The target is a pyridoxamine 5'-phosphate oxidase-like domain-containing protein from Eubacteriales.

Target sequence: MDLKEHFNQIMGESVNMALATGVAAGPNVRVVTFAYSPEKPGRVFFTTFNGSRKTKEFAENPRVACMPLPESPEADVQVRLFGRVQKSDVGMDEVVALIARKFPGGADTVKEGGPMMDIYEVCVDEAYVAVGMNPDEKIAF

Starting minibinder: MSKKEIRELIRKIFALAARLHERWTGDDTGEPTEEGLEIQREILEAARRSPDIRFAVRYAAQSMR

Predicted structure:
């Protein structure tokens, strides 16, 4: 399995990612539920409540780092993403569909929460994949 | 749990999350009510039995931070 295949597998299987911001007050980090499609390479979608604290941090500095959380302690592939966050032009129906691919039972939740959410995306500038004990390797979309 | 019961709990989860989100943003400074605490217990108990409720709790909580 080549590095791009590993990348797409992790991005399709992991439900959650750590999302780190860097503002003047110092770094901050939290977990977000995310969606990704290989048909929209380099665009990582997530939702958050309207006016949440992270959206104020994005307005101050849109540069972020992301890491999908491992699905098990035996996971041996790590993906790290660096990019800029912005509001997304995709619709909630697409986000619901992408989340349902990862977790079919999540569709009702994402749909029910939709009226309270804004959709954001990370426009990925750099992505790194590390397999086992090998060093990080940068991939292209 | 039936699909109807799951959807009703999802609605309760987001209703609770909206109140908590307002408190974090300074819009609502009220203390938790007994009704709110009972809803939290119901939600947590359901999350033990339902992966769908577990996902909903996590999704809502993450969206506030």
């Amino acid at each position: 399995m080549d590095l791009k295949e590993h990348f797409n597998q992790i991005m399709g299987e992991s439900v959650n990612m750590a999302l780190a911001t860097g503002v003047a007050a110092g770094p901050n980090v939290r977990v977000v539920t995310f969606a990704y499609s290989p048909e929209k390479p380099g665009r990582v979608f997530f939702t958050t409540f309207n006016g949440s604290r992270k959206t104020k941090e994005f307005a101050e500095n849109p540069r972020v780092a992301c890491m999908p959380l491992p699905e098990s302690p035996e996971a041996d592939v790590q993906v790290r993403l660096f990019g800029r966050v912005q509001k997304s032009d995709v619709g909630m129906d697409e986000v619901v569909a992408l989340i349902a691919r990862k977790f079919p039972g999540g569709a009702d939740t994402v749909k029910e929460g939709g009226p309270m959410m804004d959709i954001y995306e990370v426009c990925v500038d750099e992505a790194y994949v590390a397999v086992g004990m090998n060093p990080d390797e940068k991939i292209a979309f | 749990m039936s699909k109807k019961e799951i959807r009703e709990l999802i609605r309760k989860i987001f209703a609770l999350a909206a109140r908590l989100h307002e408190r974090w943003t300074g819009d609502d400074t009220g203390e938790p009510t007994e009704e709110g605490l009972e809803i939290q217990r119901e939600i947590l108990e359901a999350a033990r039995r339902s992966p769908d409720i577990r996902f909903a709790v996590r999704y809502a909580a993450q969206s506030m931070r």

Every structure here is predicted, and every reported effect rests on a computed interface score rather than a measurement.

## Round 1

The binder receives proline in place of Arg7, glutamate in place of Ala18 and Gln62, and arginine in place of Met64. The calculation strongly disfavors this variant and finds no reliable binding position. Originally, Arg7 forms a salt bridge with target Asp108, Gln62 hydrogen-bonds to target Thr33, and Met64 rests against target Phe49. Disturbing these contacts could matter, as could proline's tendency to break helices.

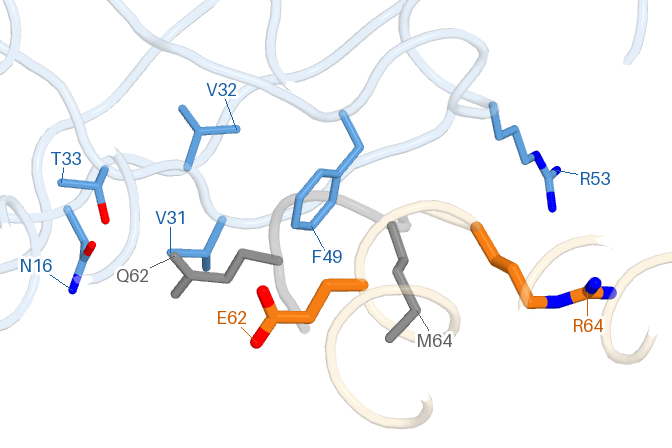
Glutamate in place of Gln62 and arginine in place of Met64 near target Thr33 and Phe49, with old side chains gray, new ones orange and target residues blue. Each close-up shows one of several predicted models, with close polar atoms joined by dashes; the text follows the consensus of the predictions, so the two can differ.

## Round 2

With glutamine in place of Phe14, valine in place of Thr25, and tyrosine in place of Phe55 and Arg58, the modelled interface deteriorates sharply. Phe14 spans the target from Phe49 to Met116, whereas glutamine keeps only Gly113. Tyr55 hydrogen-bonds to target Thr33 but loses target Val15 and Val110, suggesting a poor trade of nonpolar packing for polar contact.

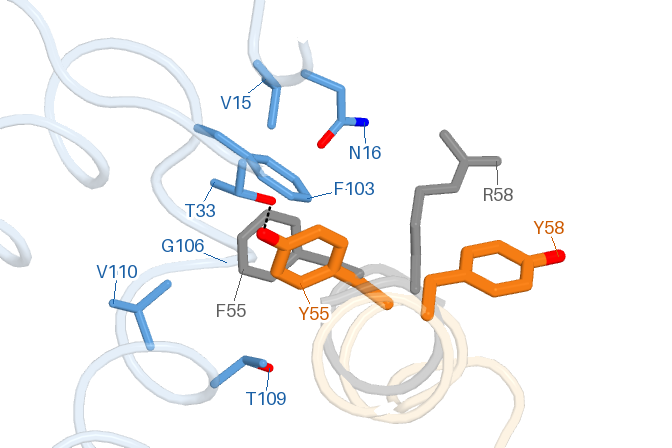
Tyrosine in place of Phe55 and Arg58, with target Val15, Thr33, Phe103 and Val110.

## Round 3

Methionine in place of Phe14, lysine in place of Arg19 and alanine in place of Ser63 are inferior by the score. Met14 lets go of target Thr109 and Glu112, and Ala63 loses a backbone hydrogen bond to target Lys54. The binder's unchanged Phe55 also slips from target Thr33 and Val110, so the cause may be shared.

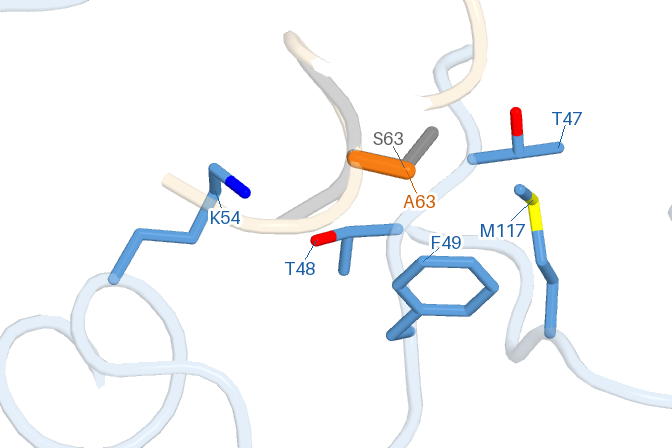
Alanine in place of Ser63, with target Thr48, Phe49 and Lys54.

## Round 4

The mutations are methionine in place of Arg7, lysine in place of Ile10 and histidine in place of Thr25. The calculation disfavors them. The salt bridge to target Asp108 disappears, and of Ile10's target partners, Asp108, Thr109 and Glu112, lysine retains only Thr109. New hydrogen bonds from Lys10 and His25 apparently do not compensate.

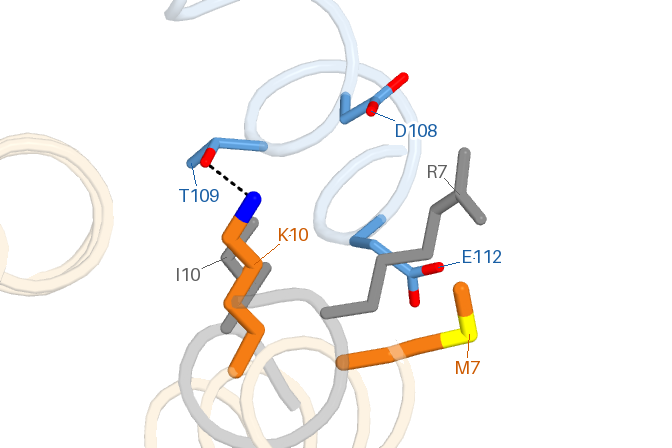
Lysine in place of Ile10 and methionine in place of Arg7, with target Asp108, Thr109 and Glu112.

## Round 5

Lysine in place of Arg11 and Arg48, with asparagine in place of Arg58, leaves the score about level. Lys11 still touches target Glu112 without arginine's salt bridge, which therefore seems dispensable here. The other mutated positions have little contact to lose, and the starting design remains the running best.

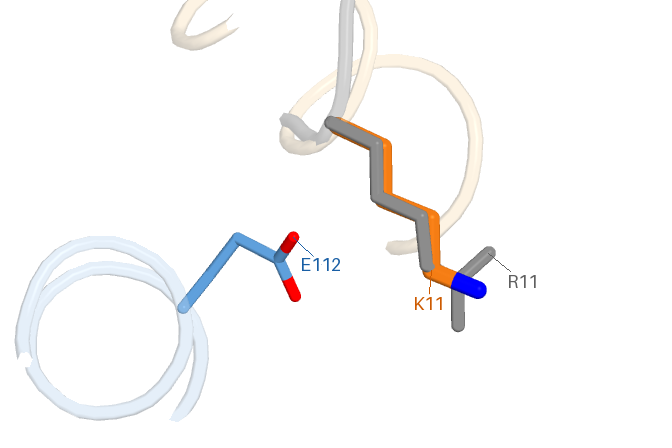
Lysine in place of Arg11, beside target Glu112.

## Round 6

Isoleucine in place of Ala17, leucine in place of Ala56 and glutamine in place of Arg58 prove far inferior by the score. The complex becomes too uncertain to read. Ala17 lies against target Phe49 and Ala56 against target Thr109, so larger side chains may not fit.

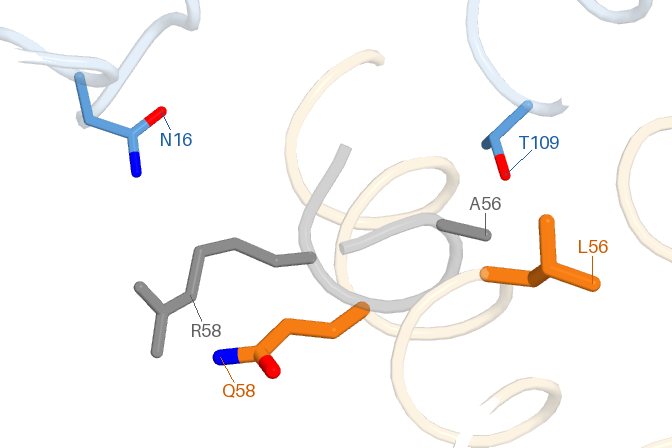
Leucine in place of Ala56 and glutamine in place of Arg58, with target Asn16 and Thr109.

## Round 7

This variant has lysine in place of Arg7 and Arg11, and isoleucine in place of Phe14. The calculation shows no clear preference. The lysines still touch target Asp108 and Glu112 without salt bridges, while Ile14 keeps only target Glu112 and Met116. An aromatic ring seems optional at position 14.

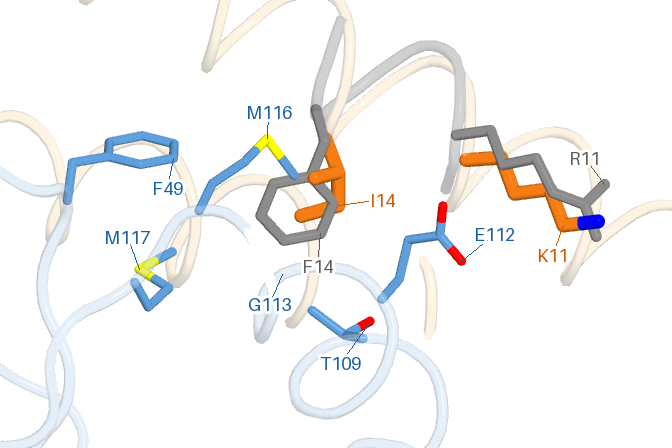
Isoleucine in place of Phe14 and lysine in place of Arg11, with target Phe49, Glu112 and Met116.

## Round 8

Given phenylalanine in place of His21, arginine in place of Glu42 and glutamate in place of Asp52, the modelled interface holds roughly steady. Phe21 loses histidine's hydrogen bond to the backbone of target Asn50 but still covers target Phe49 and Ser52, so ring packing may suffice. Glu52 preserves contact with target Gly105.

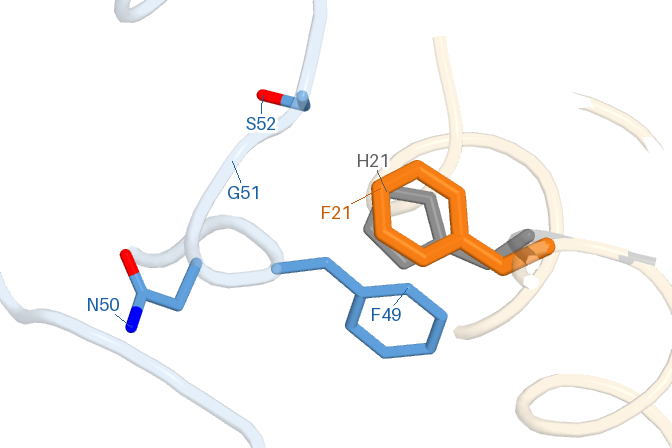
Phenylalanine in place of His21, with target Phe49, Asn50 and Ser52.

## Round 9

Serine in place of Ile10, histidine in place of Arg11 and asparagine in place of Arg65 are heavily disfavored by the calculation. No dependable complex emerges. Serine is probably too small and polar to replace Ile10 along the target helix carrying Asp108, Thr109 and Glu112, though the other mutations may contribute.

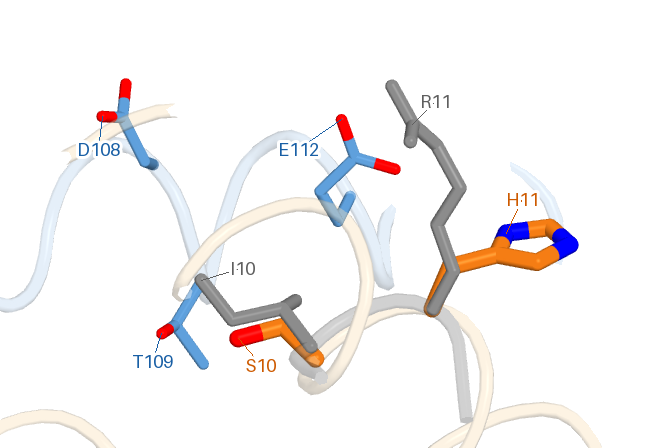
Serine in place of Ile10 and histidine in place of Arg11, with target Asp108, Thr109 and Glu112.

## Round 10

The binder takes threonine in place of Ala18, valine in place of Pro51, lysine in place of Tyr59 and tyrosine in place of Met64. The modelled interface deteriorates greatly, leaving the binder's placement uncertain. Losing Tyr59 is a plausible cause: its ring meets target Thr33, Thr109, Val110 and Met117, and it hydrogen-bonds to target Thr47. Lysine would bring charge into that uncharged patch.

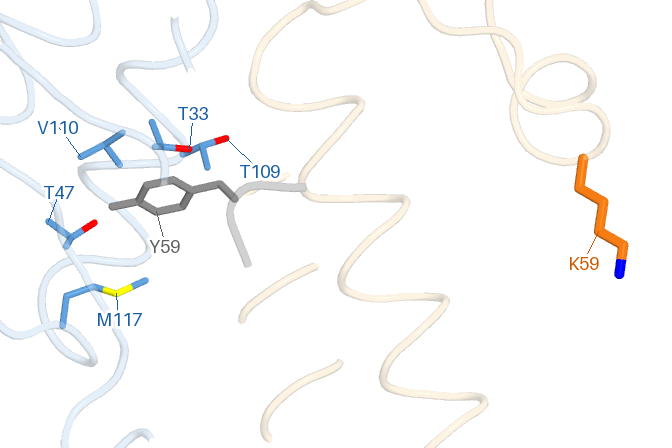
Lysine in place of Tyr59, laid onto the earlier design's pose, with target Thr47, Val110 and Met117.

## Round 11

Lysine in place of Arg7, methionine in place of Phe14, isoleucine in place of Thr25 and glutamine in place of Arg65 are superior by the score. All are carried forward as the running best. Gln65 settles against target Arg30, where arginine made only glancing contact, perhaps because like charges repel. The binder's Ala18 now reaches target Met116. Yet Met14 keeps only target Glu112, and Lys7 lacks the salt bridge, so contacts explain the gain only partly.

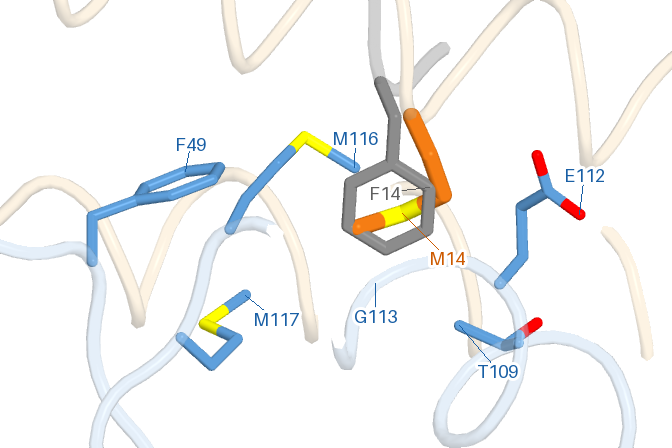
Methionine in place of Phe14, with target Phe49, Glu112 and Met116.

## Round 12

Glutamate in place of Met14, tyrosine in place of Phe55, isoleucine in place of Arg58 and methionine in place of Ala60 make a design far inferior to the running best by the score. Its docking is unresolved. Glu14 would put negative charge beside target Glu112, and Tyr55 again brings a hydroxyl into a largely nonpolar site.

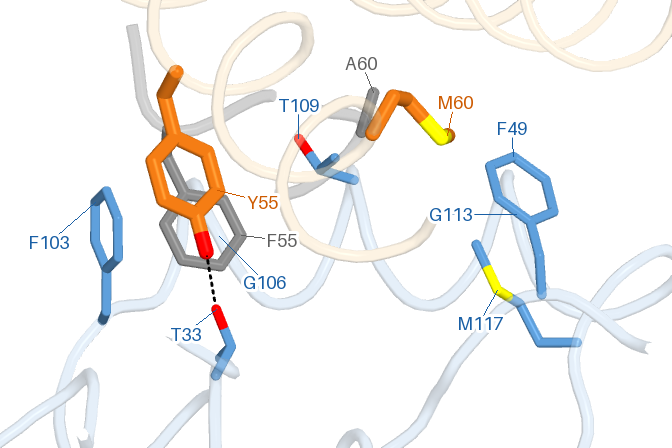
Tyrosine in place of Phe55 and methionine in place of Ala60, with target Phe49, Phe103 and Thr109.

## Round 13

With lysine in place of Arg11 and alanine in place of Glu35 and Ser63, the modelled interface deteriorates markedly. Lys11 still meets target Glu112, Ala63 gains a backbone hydrogen bond to target Lys54, and position 35 has no lasting target contact. The binder's Gln62 loses a hydrogen bond to target Asn16, but these changes hardly explain so large a fall.

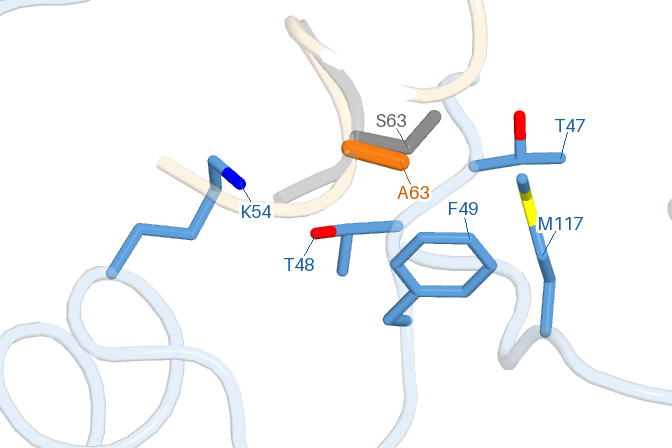
Alanine in place of Ser63, with target Thr48, Lys54 and Met117.

## Round 14

Here the binder has threonine in place of Ala18, tryptophan in place of Phe55, glutamate in place of Arg58 and serine in place of Ala60. The calculation strongly disfavors it and cannot place it with confidence. Phe55 nestles among target Val15, Phe103, Gly106 and Val110, where tryptophan may be too bulky. Threonine could also disturb Ala18's contact with target Met116.

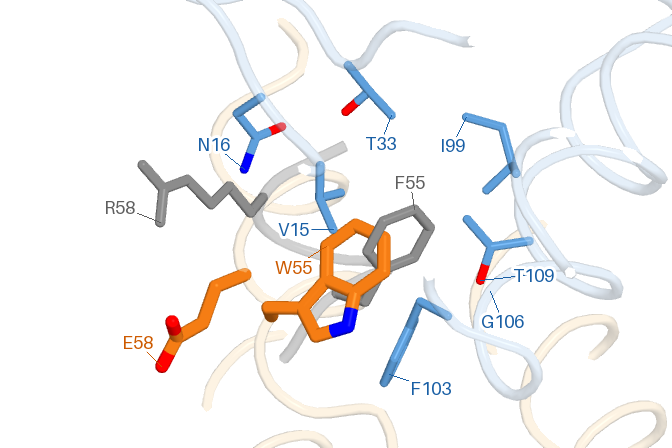
Tryptophan in place of Phe55 and glutamate in place of Arg58, laid onto the earlier design's pose, with target Val15, Asn16 and Phe103.

## Round 15

Leucine in place of Lys7 and Ile25, with glutamine in place of Ile10, is much inferior by the score. Leu7 still touches target Asp108 but offers no complementary charge. Gln10 exchanges isoleucine's packing for hydrogen bonds to target Gly105 and Thr109. As in round 4, polar contacts seem a poor substitute there, although position 10 never changes alone.

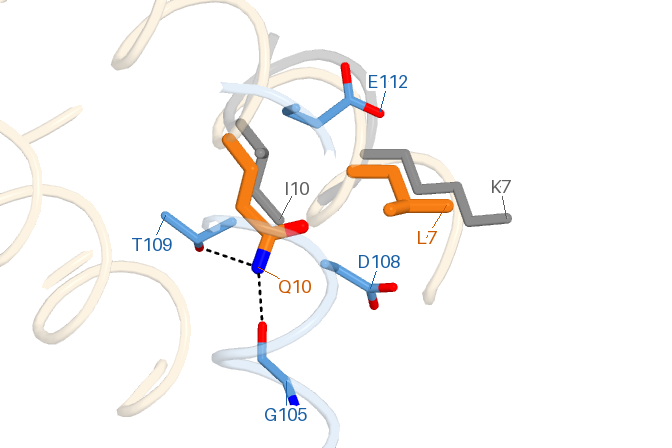
Glutamine in place of Ile10 and leucine in place of Lys7, with target Gly105, Asp108 and Thr109.

## Round 16

The mutations are tyrosine in place of Leu16, threonine in place of Gly30 and alanine in place of Ser63. The modelled interface improves, and all are kept. Ala63 retains backbone hydrogen bonds to target Thr48 and Phe49 and adds one to target Lys54. However, it also does so in round 13, and Tyr16 and Thr30 stay clear of the target, so contacts leave the gain unexplained.

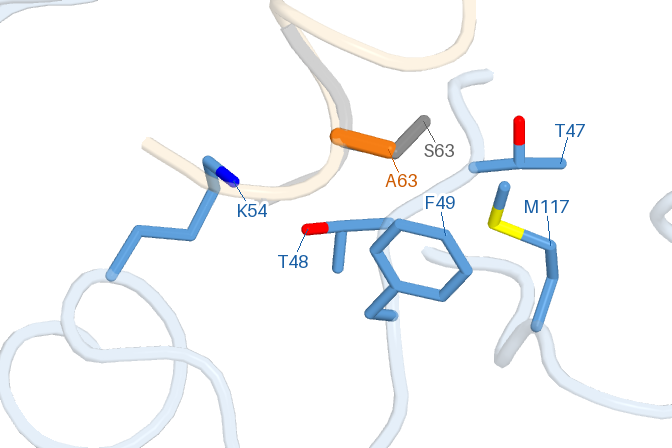
Alanine in place of Ser63, with target Thr48, Phe49, Lys54 and Met117.

## What the predictions favor

The best design overall combines the mutations of rounds 11 and 16: MSKKEIKELIRKIMAYAARLHERWIGDDTTEPTEEGLEIQREILEAARRSPDIRFAVRYAAQAMQ

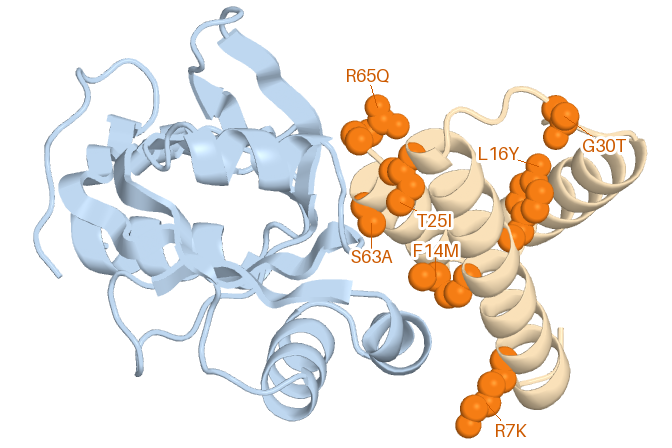
The final complex, with the target pale blue, the binder pale orange and side chains that differ from the start as orange spheres.

Because mutations always come in groups, each position's preference is an inference. The predictions favor a binder whose first and third helices carry the interface. Phe55 fills the nonpolar site around target Phe103 and Val110, Tyr59 combines ring packing with a hydrogen bond to target Thr47, and Ile10 lies along the target helix at Thr109. Gln62 hydrogen-bonds to target Thr33, while a small residue at 63 bonds through its backbone to target Thr48 and Phe49.

Around this core, the calculation favors arginine or lysine at 7 and 11, facing target Asp108 and Glu112. It accepts phenylalanine, isoleucine or methionine at 14, a ring at 21 and methionine at 64, and may prefer neutral glutamine at 65 beside target Arg30. It argues against polar residues at 10 and 14, anything larger than alanine at 17, 18 and 56, tyrosine or tryptophan at 55, and lysine at 59.